User: What surface does this nanobody cover on its target, a type II toxin-antitoxin system RelE/ParE family toxin?

Target: MKVSIHAGQRFLERVIATRNYTCFDVNTAIAYLEKVLEDVVPTSRTAQFALPGFENYKVVYRDNNVITIIPKGDKHV

Starting nanobody: DVQLVESGGGLVQPGGSLRLSCAASESSLSKYTMAWYRQGPGEQRELVAVINTNGIPYYADSVKGRFTISRDNAKNMVYLLMSNLRPEDTAVYYCNRLSKGPWGQGTQVTVSS

Folding the sequences together gives this model.
């Protein structure tokens, strides 16, 4: 699956908890998330599922894309 | 709360290596995403590396290729192997959960010629 720029930014902001990042850092985050998700096979066109190995976070997925990263317990439209 | 103790710091010449250790006394670290942070003189604490519960590491650009974070869940330990150390790596190093609990005292790393 592909990881969006937005999801890379949310990973840095929410999971790593930094707002001081460059486009280079975002590309690194995208590559990292693709590695983390390499064995995940979503069963539907849209899904929310745990971010593997990060106990407090979920992935929002649609149409082969990771749209964003959210904390567990959050509601996403 | 998890009490964390950092160790393994010291004085080292540029290009040298150190291995930092992070131990917990009362709780298993295996269920937590763990991280190393550092704080240089007059600076804000900054993230150095993260290791998720599956052992997949993430590194800040400044240390990528030089530092290696690892975990040993059987020993309840997290490590930071620092190689090719530079003067700008001089800092107090702290481990914590990525979700941040109480900070320990840290371990001083000084890189000086």
């Amino acid at each position: 699956m592909k990881v969006s720029i937005h999801a890379g930014q949310r990973f840095l902001e929410r999971v790593i908890a930094t707002r001081n990042y460059t486009c280079f850092d975002v590309n690194t985050a995208i590559a990292y998330l693709e590695k983390v998700l390499e064995d995940v096979v979503p069963t539907s066109r849209t899904a929310q599922f745990a971010l593997p190995g990060f106990e407090n976070y979920k992935v929002v997925y649609r149409d082969n894309n990771v749209i964003t990263i959210i904390p567990k317990g959050d509601k996403h439209v | 709360d998890v009490q964390l103790v950092e160790s393994g710091g010291g004085l080292v010449q540029p290009g040298g290596s150190l291995r930092l250790s992070c131990a917990a006394s009362e709780s298993s670290l295996s269920k937590y995403t763990m991280a190393w942070y550092r704080q240089g003189p007059g600076e804000q604490r900054e993230l150095v590396a993260v290791i998720n519960t599956n052992g997949i590491p993430y590194y800040a650009d400044s240390v990528k290729g030089r530092f290696t974070i690892s975990r040993d869940n059987a020993k309840n330990m997290v490590y930071l192997l620092m190689s090719n150390l530079r003067p700008e790596d001089t800092a107090v190093y702290y481990c914590n959960r990525l979700s941040k609990g109480p900070w320990g005292q840290g371990t001083q790393v000084t890189v000086s010629s």

Expert: It covers a largely hydrophobic helical face, including target F11, V15, I16, Y32 and V36, and a loop spanning target P52 to E55. Binder I56 and Y58 lie against the helices, while binder T33, N52 and T53 hydrogen-bond to the loop. Numbering is sequential along each chain, without an antibody scheme. All structures and outcomes here are predictions, with no experimental measurements behind them.

User: Each round is compared with the parent, the best design so far. Do the replacements T33I, I56L and Y58D make the nanobody a weaker binder?

Expert: Yes, it is predicted to be much weaker. In the parent, T33 in CDR1 hydrogen-bonds to target G53 and E55, and Y58 in CDR2 rests against target F11, I16 and Y32. The variant cannot be placed reliably. Losing a hydroxyl and bringing charge to a nonpolar patch may both hurt.

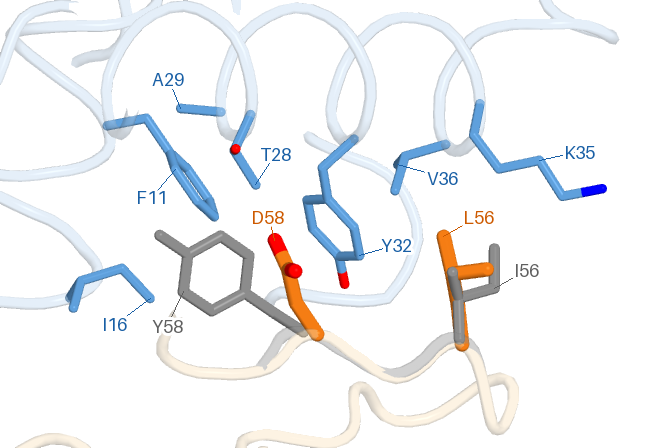
Y58D and I56L on the parent's pose near target I16, Y32 and V36, with old side chains gray, new ones orange and target residues blue. Only one of the repeated predictions is pictured each time, with dashes for its possible hydrogen bonds; a bond that most other predictions lack is treated as absent in the text.

User: Would one anticipate poorer binding with N52H, N54K, I56L and S99Q?

Expert: No, better binding is expected. In CDR2, H52 keeps the hydrogen bond to target P52's backbone and reaches target V36, K54 gains a salt bridge to target D39, and L56 adds contact with target K35. Q99 in CDR3 finds no stable partner. Broader helix coverage may explain the gain, though no replacement is isolated. All four carry forward.

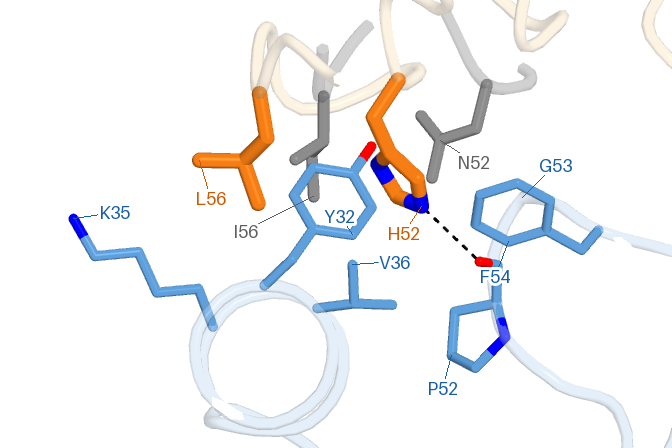
N52H and I56L beside target K35, V36, P52 and F54.

User: Do T33V, P57A and Y58N weaken the interaction?

Expert: Yes, the predicted interaction is far weaker, with no dependable pose. Valine lacks threonine's hydroxyl for bonding to target G53, and asparagine probably cannot replace the ring covering target I16 and Y32.

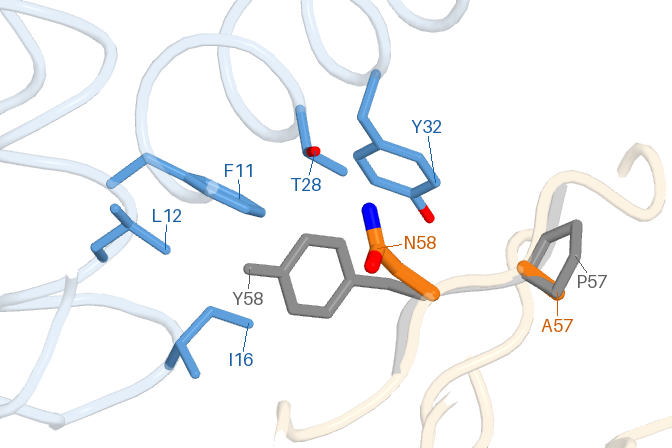
Y58N and P57A on the parent's pose near target I16 and Y32.

User: Do V50A, Y58V and Q99R leave binding unchanged?

Expert: No, computed binding drops sharply, and the binder's placement is uncertain. The parent's V50, in CDR2, meets target F54, so shrinking it along with Y58 plausibly leaves both loop and helices underpacked.

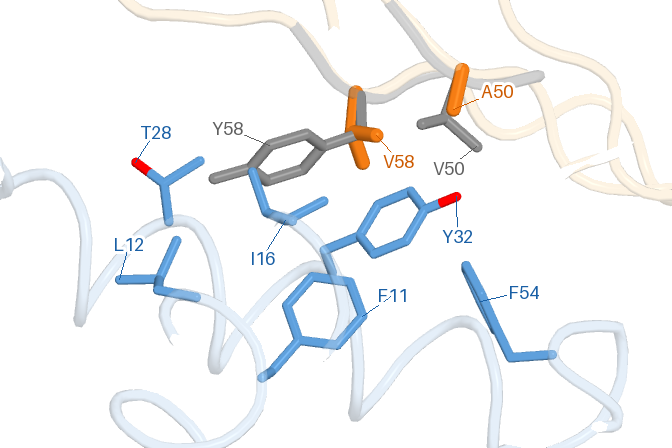
Y58V and V50A on the parent's pose near target I16, Y32 and F54.

User: Does H52D alone make a weaker binder?

Expert: Yes, a far weaker one is predicted. Histidine fits against target V36, G53 and F54, whereas aspartate only grazes target Y32 and V36. The hydrogen bond to target P52 disappears, as does binder L56's backbone bond to target Y32. A short, charged group seems ill suited to this nonpolar junction.

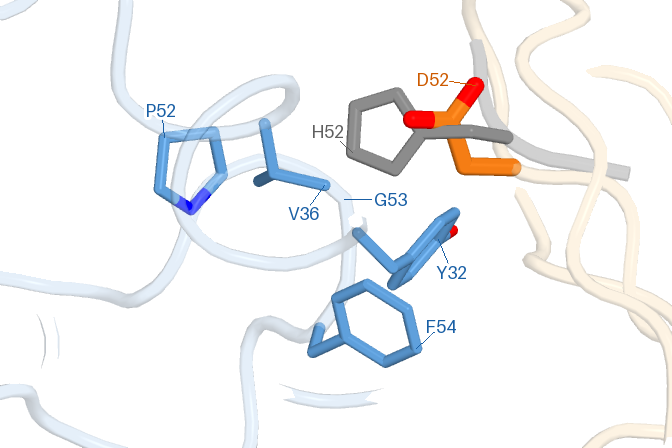
H52D among target Y32, V36, P52, G53 and F54.

User: Would one expect K54Q, L56M and L98H to reduce binding?

Expert: No, comparable binding is expected. Q54 loses the salt bridge to target D39, M56 keeps leucine's contacts, and H98 in CDR3 gains a hydrogen bond to target V15's backbone. Loss and gain may cancel. The parent stays.

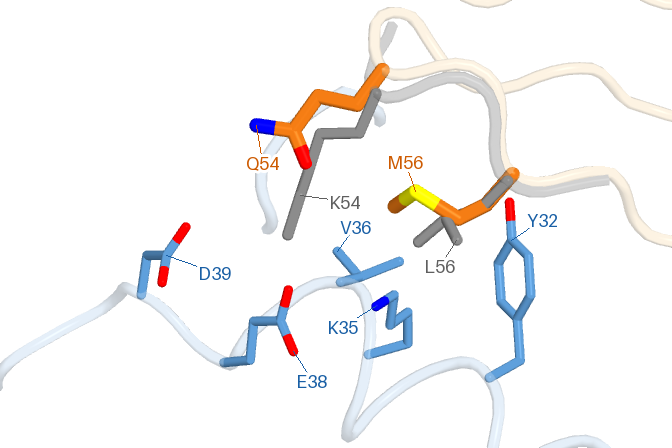
L56M and K54Q near target Y32, K35 and D39.

User: Do T53Q, K54R and Y58F weaken the interaction?

Expert: Yes, the modelled interaction weakens. Q53 rests on target G53 and R54 retains the bridge to target D39, but F58 trades target I16 for T28 and A29. Losing the span between the helices may matter, though the replacements cannot be separated.

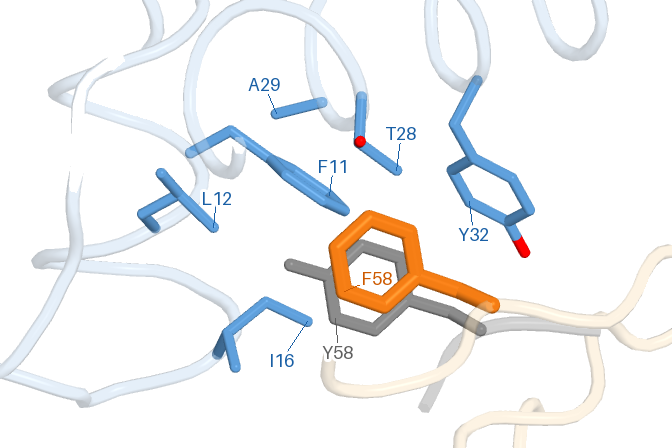
Y58F near target I16, T28, A29 and Y32.

User: Does Y58W leave binding unchanged?

Expert: No, predicted binding goes up. Tyrosine contacts target I16 and Y32; tryptophan keeps both and adds target F11, L12, T28 and A29. Its larger ring system apparently fills the space between the helices better. W58 joins the parent.

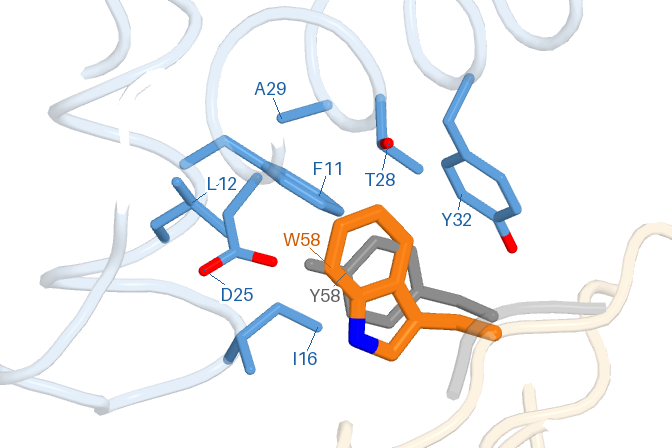
Y58W among target F11, L12, I16, T28, A29 and Y32.

User: Does P57I make a weaker binder?

Expert: Yes, a much weaker one is expected. Both residues merely brush target Y32, so contacts do not explain it. Proline may hold CDR2 in a shape that positions its neighbours.

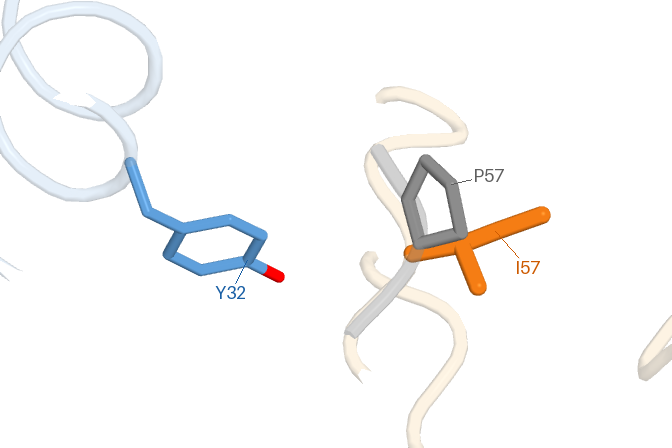
P57I beside target Y32.

User: Would one anticipate poorer binding with L29I, K54Y and W58Y?

Expert: Yes, far weaker binding is predicted. Y54 gives up lysine's bond to target K35's backbone and its salt bridge, here with target E38. Y58 loses target F11, L12 and A29. Position 29 in CDR1 has no lasting target contact either way, so the CDR2 losses are likelier causes.

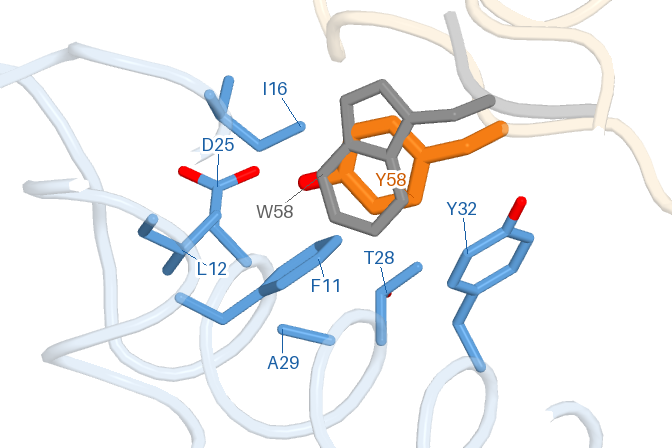
W58Y near target F11, L12, I16, A29 and Y32.

User: Do S28T, V50L and L98H weaken the interaction?

Expert: No, it is predicted to tighten. L50 reaches target F54, where this parent's valine only skims target I16. H98 keeps contact with target F54 and adds packing and a hydrogen bond at target V15. T28 in CDR1 stays off the interface, while binder K100 gains a salt bridge to target E55. Credit cannot be divided, and all three replacements carry forward.

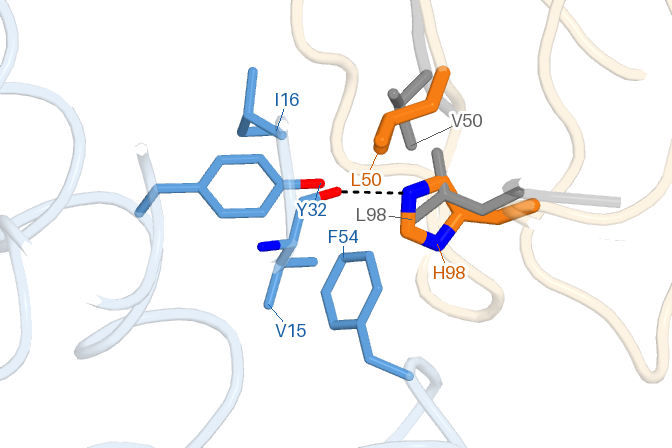
L98H and V50L near target V15, I16 and F54.

User: Does W58R leave binding unchanged?

Expert: No, computed binding falls steeply, and no trustworthy pose emerges. Arginine is large, but its charge probably suits the hydrophobic site around target F11, L12 and I16 much less than tryptophan's rings do.

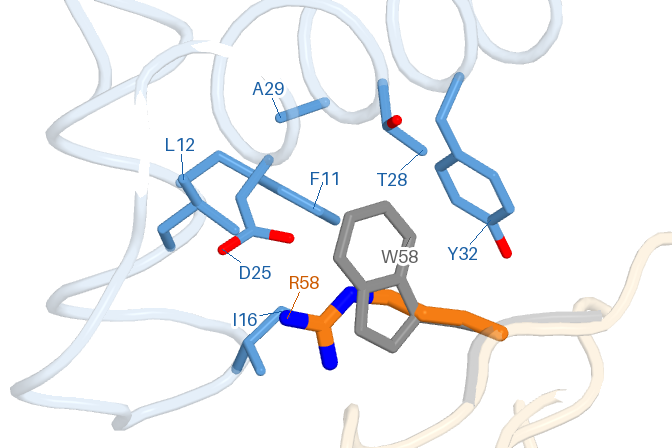
W58R on the parent's pose near target F11, L12, I16 and Y32.

User: Does K100T make a weaker binder?

Expert: No, predicted binding is about the same. This CDR3 replacement removes the packing and salt bridge with target E55, suggesting that the pairing contributes little. The parent keeps K100.

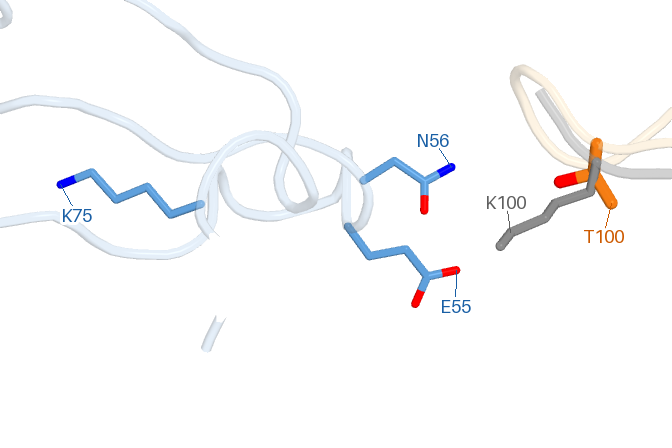
K100T near target E55, N56 and K75.

User: Would one expect the L50N variant to bind less well?

Expert: Yes, weaker binding is expected. Leucine sits against target F54, while polar asparagine scarcely reaches it. Binder L56's backbone bond to target Y32 and K100's bridge to target E55 also go. A nonpolar side chain here appears to help seat the binder.

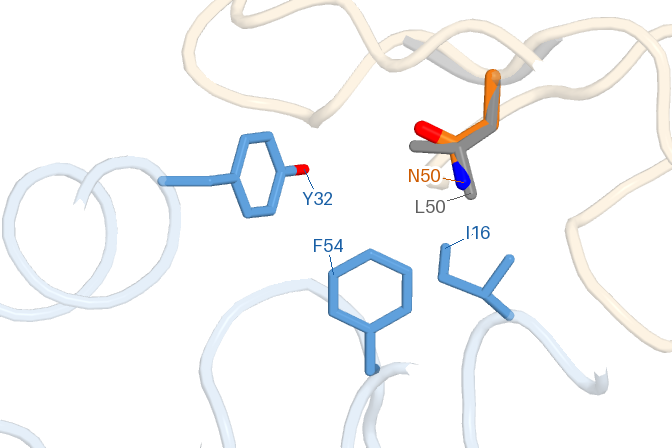
L50N near target I16, Y32 and F54.

User: Do H52D, W58M, H98L and Q99G weaken the interaction?

Expert: Yes, it is predicted to weaken greatly, and the binder shifts. D52 leaves the target loop, M58 loses target L12 and I16, and L98 loses target V15. G99 drops the hydrogen bonds that the parent's Q99 now makes to target R14, V15 and Y57. H52D is costly alone, but the others may contribute.

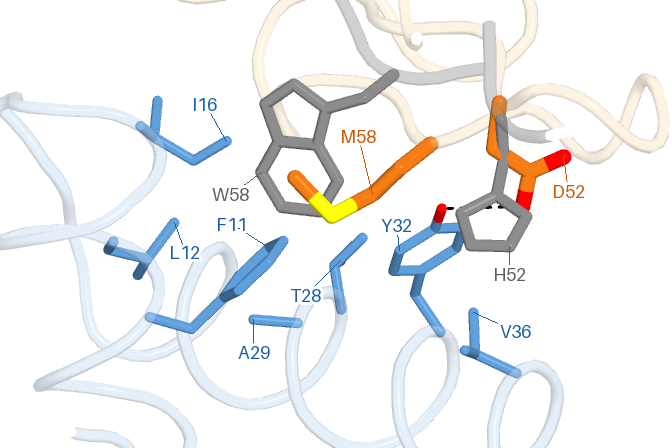
W58M and H52D near target L12, I16, Y32 and V36.

User: Do T33S, L50I, T53A and Q99N leave binding unchanged?

Expert: No, modelled binding goes down sharply. S33 keeps its bond to target G53 but, lacking threonine's methyl, loses target F54. The shorter N99 still bonds to target Y57 but misses the backbone of target R14 and V15. Contacts at binder 50 and 53 are similar, so lost reach at 33 and 99 is a plausible cause.

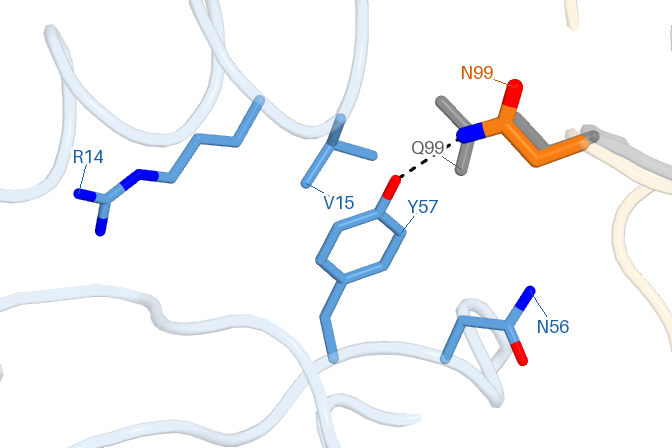
Q99N near target R14, V15 and Y57.

User: Do T33V, H98I, Q99L and K100Y make a weaker binder?

Expert: Yes, a far weaker one is predicted. V33, I98 and L99 still touch the target, but the hydrogen bonds to its G53, R14, V15 and Y57 vanish, and Y100 loses target E55. Nonpolar contact seemingly cannot substitute for those bonds.

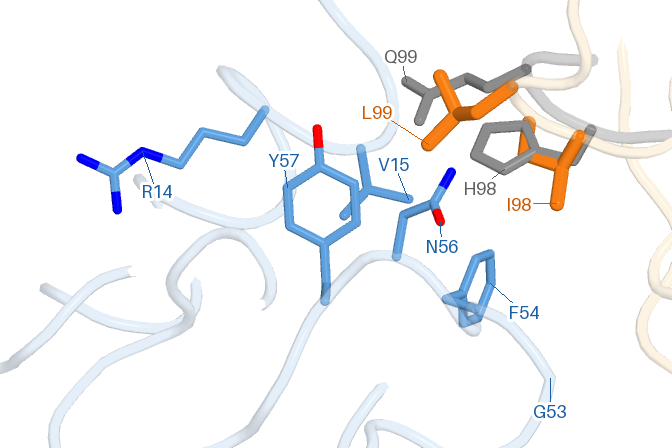
Q99L and H98I near target R14, V15, F54 and Y57.

User: Would one anticipate poorer binding with H52N, L56I, Q99E and K100S?

Expert: Yes, much weaker binding is predicted. N52 retains only target F54, and E99 loses the bonds to target R14 and V15, perhaps because a carboxylate cannot donate to backbone carbonyls. I56 keeps leucine's contacts, and S100 loses a bridge that seems dispensable, which points tentatively to binder 52 and 99.

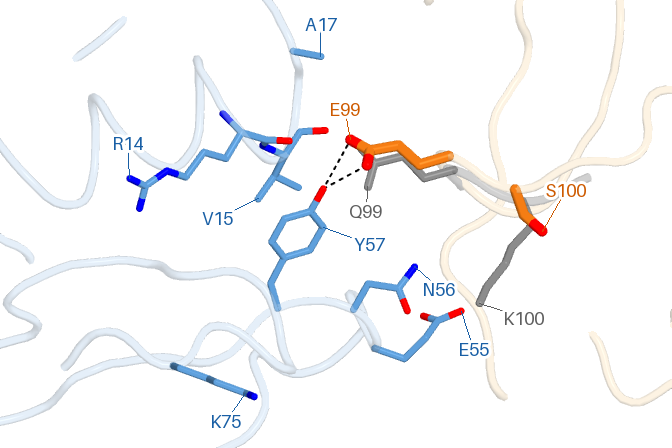
Q99E and K100S near target R14, V15, E55 and Y57.

User: Which design is best overall?

Expert: The one carrying S28T, V50L, N52H, N54K, I56L, Y58W, L98H and S99Q. It is predicted to bind far better than the start, with a confidently modelled interface.

Its sequence: DVQLVESGGGLVQPGGSLRLSCAASESTLSKYTMAWYRQGPGEQRELVALIHTKGLPWYADSVKGRFTISRDNAKNMVYLLMSNLRPEDTAVYYCNRHQKGPWGQGTQVTVSS

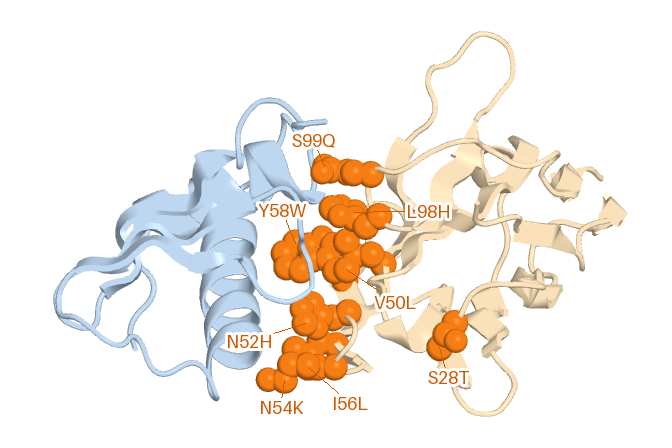
The final complex, with the target pale blue, the binder pale orange and side chains that differ from the start as orange spheres.

User: What does this target want from a binder?

Expert: The predictions favor a well-filled CDR2 interface: tryptophan at 58 between the helices, histidine at 52 between target V36 and the loop, leucine at 50 against target F54, and proline retained at 57. Single replacements support each. Binder 56 appears to suit a nonpolar chain such as leucine or methionine.

Combined replacements give less direct support to hydrogen-bond donors aimed at the target backbone: binder T33 toward target G53, and binder H98 and Q99 toward the helix around target V15. Lysine at binder 54 complements target E38 and D39, whereas the charge at binder 100 seems optional.

The predictions disfavor charged or smaller residues at binder 58, aspartate at 52, asparagine at 50, isoleucine at 57, and combinations that shorten or remove the donors at 33, 98 and 99.